Side-chain changes in a nanobody against a DUF4279 domain

The binder covered a mostly β-strand surface of a DUF4279 domain-containing protein from Planctomycetia, where acidic side chains lay beside hydrophobic and aromatic ones. All structures and effects here were computed by comparing predicted interfaces, and none was measured.

Target: MESSYANTDFDLRSSKPFDVLNAELSDACCILHYAESKDGTWSASYEADRLNDSATNDILAFIGVLDRLTEVAKQQLIECTTRDFNVGVNCWDTWGYNIGLSASTVSAVANVGCSISFTLYPMREPDGTPKIDEDGG

Starting nanobody: QVQLVESGGGLVRTGGSLRLSCAASGSGVNIYLTKWYRQAPGLQREWIATIRKNRPPYYASSVEGRFTGSRENEETVYLYLNNLEPEDTAVYYCEVRLSGRKPFYWGQGTQVTVSS

The two are predicted to dock like this:
């Protein structure tokens, strides 16, 4: 079994609603959720409208969407307390997995005021037993 | 070509449980993403859960801690409804995206009725 790229989410958090931004991102991307939490903060997550096979391509697709936002949506984006590209990786324990981002991708993320983070999904439960593959393969 | 069927709804008493099913059939189907919604009569459709391959589910605050979603296999996703209340009475819909396919597919809905 080999480690693999899962997907990249664009994650937002804000102290107030960002309805205009959410509407424009929902039109251009695949919305996963947009909701108020019990503590009164607002959060949303999106993935690219078209699933890509690399983090670079998913991030660049999102940056294209962010560049085309209206000025109201851009203002709501700036007001978010979290603006993060979260790269997901399915991890197996046999070989290292190299997942890289090009210099131009890193520069583009920084230029739009966003961060990059990684979530690594281990193949083992906390007790060391292998997880059952729910996909059947 | 692709068919999507929701099932598992019914009548239960307050505090009861149900398991809703969202099943896809057709050539080469593999559910990647499932969103669950519900709509009570006269109300707007409410998003309640998002279940994806290889990521933790998201839940609306109205159902968090009571509802649990899980992928059964490539063709079927479940939503477990626990500690049901009369306010959970609604038609429940799933919306899915299949791996390698761009469009979302919708089911016809399954009725959940919670009696006091």
């Amino acid at each position: 079994m080999e480690s693999s790229y899962a997907n990249t989410d664009f994650d937002l958090r804000s102290s107030k609603p960002f309805d205009v931004l959410n509407a424009e991102l929902s039109d251009a991307c695949c919305i996963l959720h947009y909701a108020e939490s019990k503590d009164g903060t607002w959060s949303a997550s999106y993935e690219a409208d078209r699933l890509n096979d690399s983090a670079t391509n998913d991030i660049l697709a999102f940056i294209g969407v962010l560049d085309r936002l209206t000025e109201v949506a851009k203002q709501q984006l700036i007001e978010c307390t979290t603006r993060d590209f979260n790269v997901g990786v399915n991890c197996w324990d046999t070989w290292g997995y190299n997942i890289g981002l090009s210099a131009s991708t890193v520069s583009a993320v920084a230029n739009v005021g966003c961060s990059i983070s990684f979530t690594l999904y281990p193949m083992r439960e906390p007790d060391g037993t292998p997880k059952i593959d729910e996909d059947g393969g | 070509q692709v068919q999507l069927v929701e099932s598992g709804g019914g009548l239960v008493r307050t505090g009861g449980s149900l398991r809703l099913s969202c099943a896809a059939s057709g050539s080469g189907v593999n559910i990647y993403l499932t969103k669950w919604y519900r709509q009570a009569p006269g109300l707007q459709r409410e998003w309640i859960a998002t279940i994806r391959k290889n990521r933790p589910p998201y839940y609306a605050s109205s159902v968090e801690g009571r509802f649990t979603g899980s992928r059964e296999n490539e063709e079927t996703v479940y939503l477990y409804l626990n500690n049901l209340e009369p306010e959970d009475t609604a038609v429940y819909y799933c919306e899915v995206r299949l791996s390698g396919r761009k469009p979302f597919y919708w089911g016809q809905g399954t009725q959940v009725t919670v009696s006091s």

Numbering runs sequentially along each chain, without an antibody scheme. Each candidate was built from and compared with the template, the best design up to that point.

1. When it came to N30S, predicted binding stayed about where it was. Neither asparagine nor serine at this CDR1 position made a lasting contact with the target.

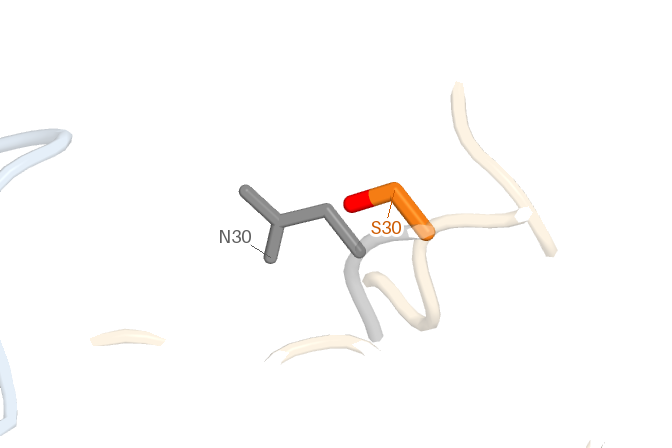
N30S, with the old side chain gray and the new one orange; target residues, blue in these close-ups, are too distant to appear. In every panel, a dashed line is a polar contact in that particular model; a bond that most other predictions lack is treated as absent in the text.

2. As far as predicted binding went, N54G with Y58R, both in CDR2, was strongly detrimental. Asn54 had only grazed the target, whereas Tyr58 had rested against target Leu32 and His33 and hydrogen-bonded to Ser45. The candidate could not be placed reliably, and neither change could be blamed alone.

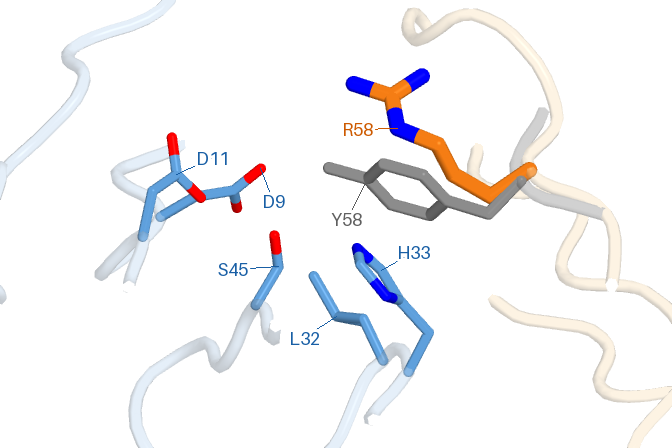
Y58R laid onto the template's pose, near target Leu32, His33 and Ser45.

3. L33S in CDR1 with Y58Q left predicted affinity about as it was. Ser33 lost the leucine's faint contacts, and the binder docked differently, with Gln58 against target Arg50 and Leu51 and hydrogen-bonded to the latter's backbone. The tie therefore said little about the original site.

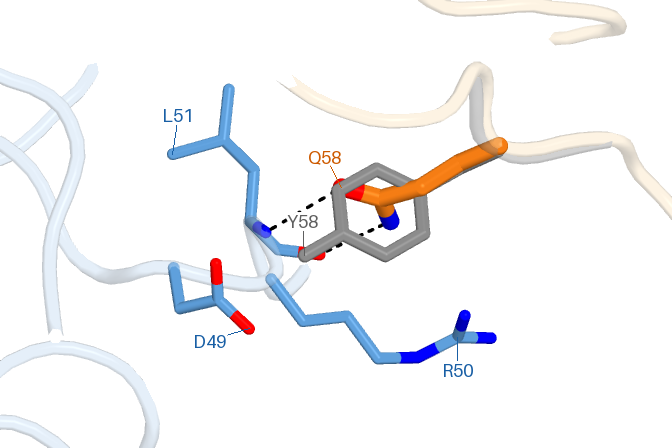
Y58Q with the old binder laid onto the new pose, near target Asp49, Arg50 and Leu51.

4. Against the template, the Y32F candidate was predicted to bind more weakly. Tyr32 in CDR1 had hydrogen-bonded to target Asn7 and Glu47 while lying against Glu47 and Leu51. Phenylalanine kept the ring but gave no dependable pose, suggesting that the hydroxyl mattered.

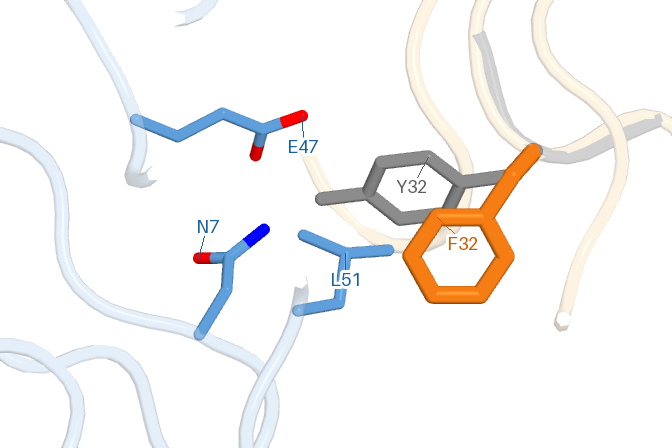
Y32F laid onto the template's pose, near target Asn7, Glu47 and Leu51.

5. With Y32K and N54D, modelled binding got worse. Lysine might in principle have paired with target Glu47, but it removed the tyrosine's ring and hydroxyl, while Asp54 brought negative charge toward an acidic surface. The pose was too uncertain to test either explanation.

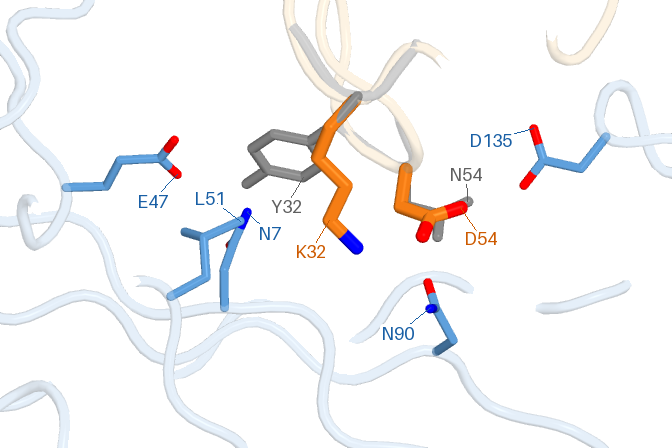
Y32K and N54D laid onto the template's pose, near target Asn7, Glu47, Leu51 and Asn90.

6. For predicted binding, R52S with R97S was roughly neutral. Arg52 in CDR2 had formed salt bridges with target Asp9 and Glu47, and Arg97 in CDR3 with Asp49; neither serine held a contact. The binder shifted, and Tyr32 stopped leaning on Glu47. New contacts from Arg55 and Tyr58 to target Asp9, and from Lys102 to the target Asp27 backbone, may have compensated.

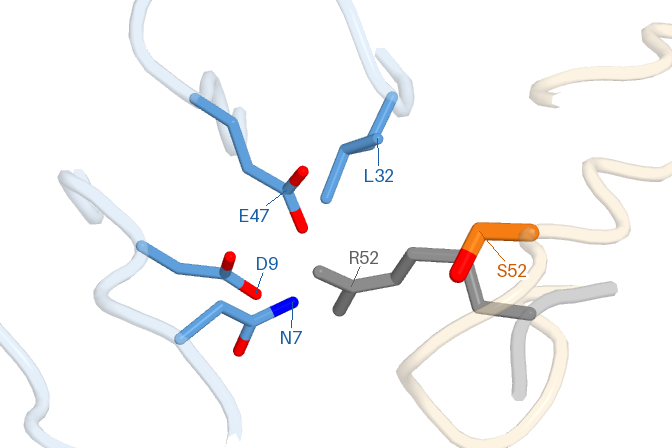
R52S near target Asp9, Leu32 and Glu47.

7. I31L with Y58I improved predicted affinity. Position 31 in CDR1 stayed clear of the target, while Ile58 gave up the hydrogen bond to target Ser45 and only brushed Leu32 and His33. The pose shifted and Arg55 settled against target Asn7, so a smaller residue at 58 may have allowed better seating, although neither change was tested alone. Both entered the template.

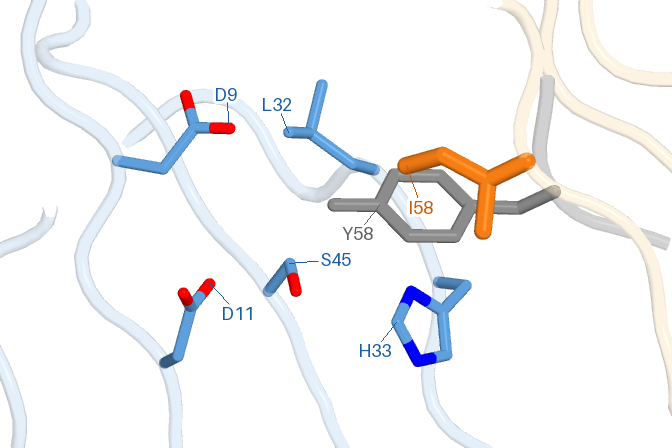
Y58I near target Leu32, His33 and Ser45.

8. The R52N candidate was predicted to bind far more weakly than the template, and its placement was uncertain. Short, neutral asparagine could not reproduce the salt bridges to target Asp9 and Glu47, and probably lost the contact with Leu32. Serine had been tolerated here, but alongside R97S and with Tyr58 present, so the need for arginine seemed to depend on context.

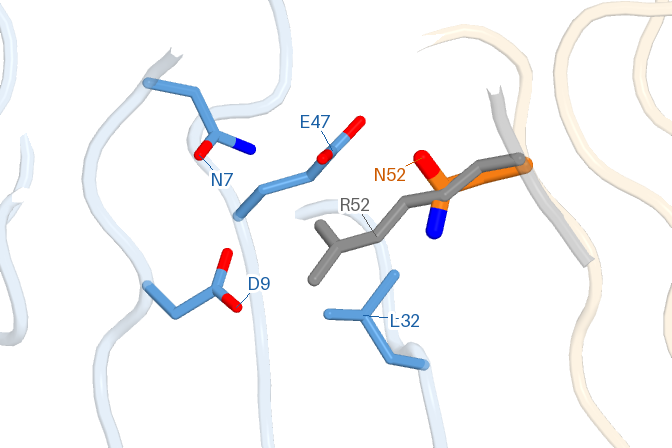
R52N laid onto the template's pose, near target Asp9, Leu32 and Glu47.

9. When it came to R101Q in CDR3, predicted binding got better. Neither side chain engaged the target, and although framework Ser61 newly met target Ser37, the contacts did not clearly explain the gain. Gln101 was carried forward.

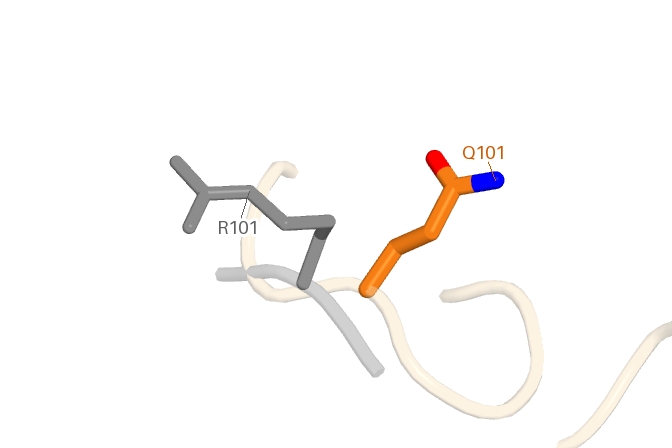
R101Q, with no target residue near enough to be drawn.

10. As far as modelled binding went, S99E was essentially neutral. This CDR3 position made no persistent contact before or after, which probably let it carry a negative charge despite the acidic target. The template kept Ser99.

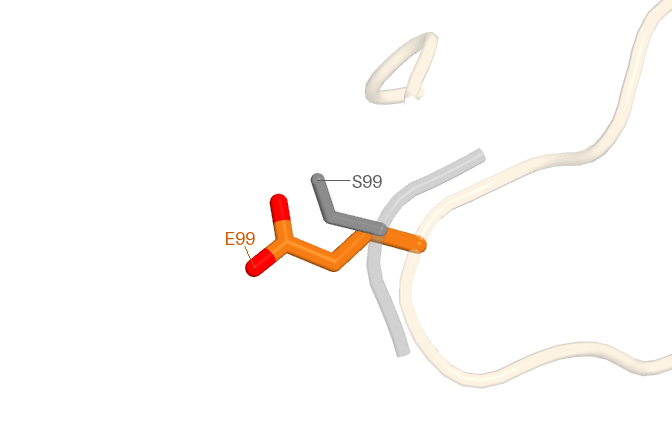
S99E, with no target residue within drawing range.

11. T50W sharply weakened predicted affinity. Thr50 in CDR2 had nestled against target Leu32 and hydrogen-bonded to its backbone. The binder adopted another pose, with Trp50 against target Arg50 and Leu51, presumably because the bulky indole did not fit the threonine's space.

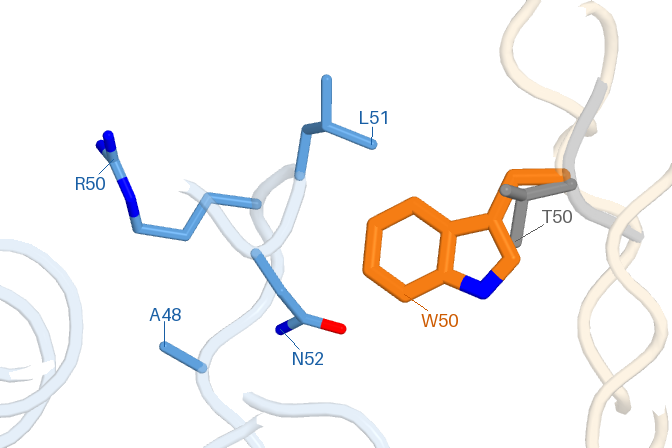
T50W with the old binder laid onto the new pose, near target Arg50 and Leu51.

12. Relative to the template, the candidate with R52E and R55N was expected to bind far more weakly. Arg55 in CDR2 had formed a salt bridge with target Asp9 and hydrogen bonds with Asn7, Asn86 and Tyr121. Asparagine lacked its reach and charge, while Glu52 would have faced the like charges of Asp9 and Glu47. No credible pose emerged.

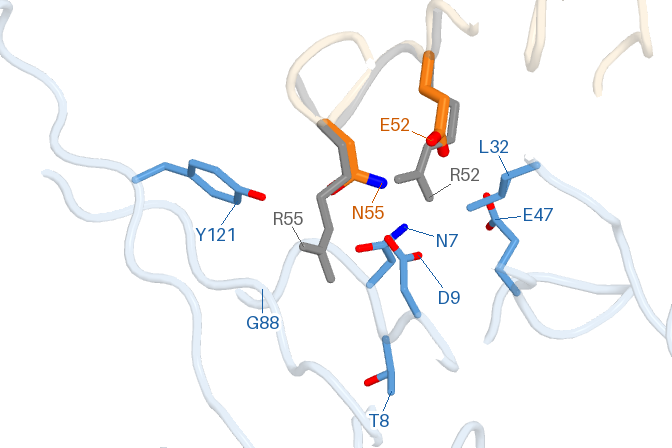
R52E and R55N laid onto the template's pose, near target Asn7, Asp9, Glu47 and Tyr121.

13. With R55Y and I58F, predicted binding got much worse. Tyr55 kept a hydrogen bond to target Asn7 and contact with Tyr121, but lost the Asp9 salt bridge and the bonds to Asn86. Phe58 lay more fully against target Leu32, His33 and Ser45 than isoleucine had, yet the added packing did not rescue the pair.

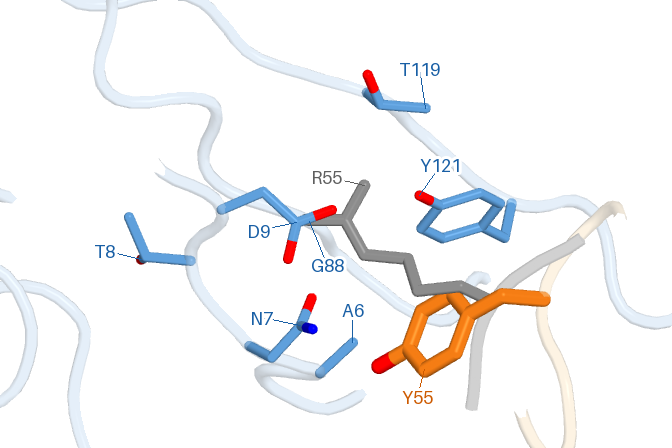
R55Y near target Asn7, Asp9 and Tyr121.

14. For modelled binding, N54F with R55L was detrimental. Phe54 reached target Gly136, and Leu55 still lay against Asn7 and Tyr121, but the arginine's polar bonds were gone. Ser61 also lost hold of target Ser37 and Lys38. Hydrophobic contact apparently could not replace the charged network.

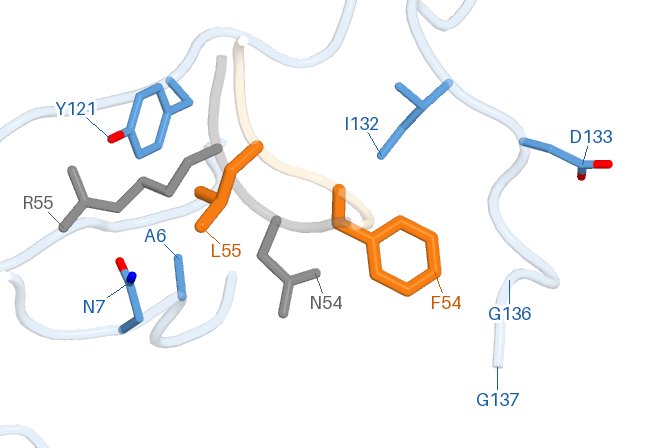
N54F and R55L near target Asn7, Tyr121 and Gly136.

15. Y32A with R55Y greatly reduced predicted affinity. Alanine removed the ring and hydroxyl that had engaged target Glu47, while Tyr55 lacked the charge to pair with Asp9. With both likely anchors altered, the binder had no reliable placement.

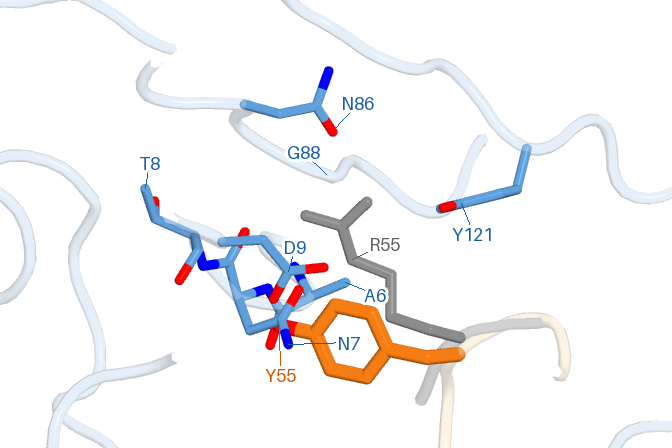
R55Y laid onto the template's pose, near target Asn7, Asp9, Asn86 and Tyr121.

16. Compared with the template, the candidate with L33V and K102S was predicted to bind more tightly. Val33 preserved the contact with target Leu32, while Ser102 in CDR3 gave up the lysine's salt bridge to Asp49. Arg97 gained a hydrogen bond to the Asp49 backbone, and Ser61 left target Ser37. Removing the lysine may have let Arg97 sit better, but the two changes were not separated. Both were kept.

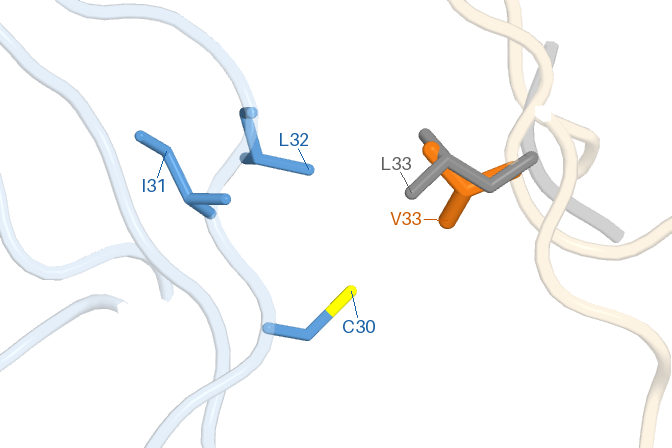
L33V near target Cys30, Ile31 and Leu32.

17. When it came to Y32H with G100R, predicted binding got worse. His32 did not maintain the tyrosine's contacts with target Glu47. In CDR3, Arg100 reached target Arg50 and Leu51, which glycine had not, but this put two positive side chains together, and Arg97 lost its bond to the Asp49 backbone.

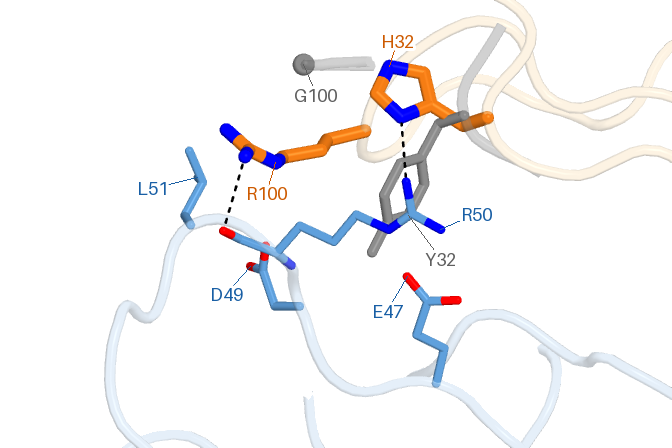
Y32H and G100R near target Glu47, Asp49, Arg50 and Leu51.

The best design was candidate 16, carrying I31L, L33V, Y58I, R101Q and K102S. Its interface was modelled with confidence, and it was predicted to bind far better than the starting nanobody.

Final nanobody: QVQLVESGGGLVRTGGSLRLSCAASGSGVNLYVTKWYRQAPGLQREWIATIRKNRPPIYASSVEGRFTGSRENEETVYLYLNNLEPEDTAVYYCEVRLSGQSPFYWGQGTQVTVSS

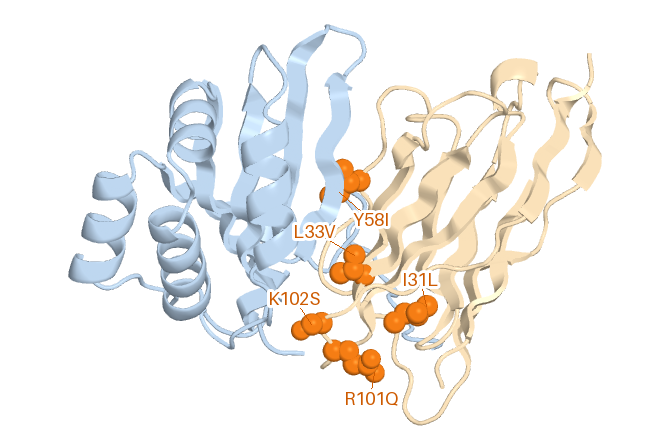
The final complex, with the target pale blue, the binder pale orange and the changed side chains as orange spheres.

The predictions favored a binder that met the target's acidic residues with well-placed arginines: Arg52 between Asp9 and Glu47, and Arg55 pairing with Asp9 while bonding to Asn7, Asn86 and Tyr121. Every candidate that replaced Arg55 fared worse, though each carried a second change. Tyrosine was preferred at binder position 32, probably for its hydroxyl's bond to Glu47. Arg97 served target Asp49 in the final model, and a second positive charge at 102 was dispensable.

Around target Leu32 and His33, the predictions favored compact side chains: Thr50 with its backbone hydrogen bond, and Val33 and Ile58, each adopted as part of a pair. Binder Lys35, Trp47 and Phe104 also lined this strand but were never varied. Positions 30 and 99 tolerated the changes tried, and glutamine was preferred to arginine at 101. The changes to avoid were bulk at 50, loss of the tyrosine at 32, and trading the charged contacts of 52 and 55 for acidic, amide or hydrophobic side chains.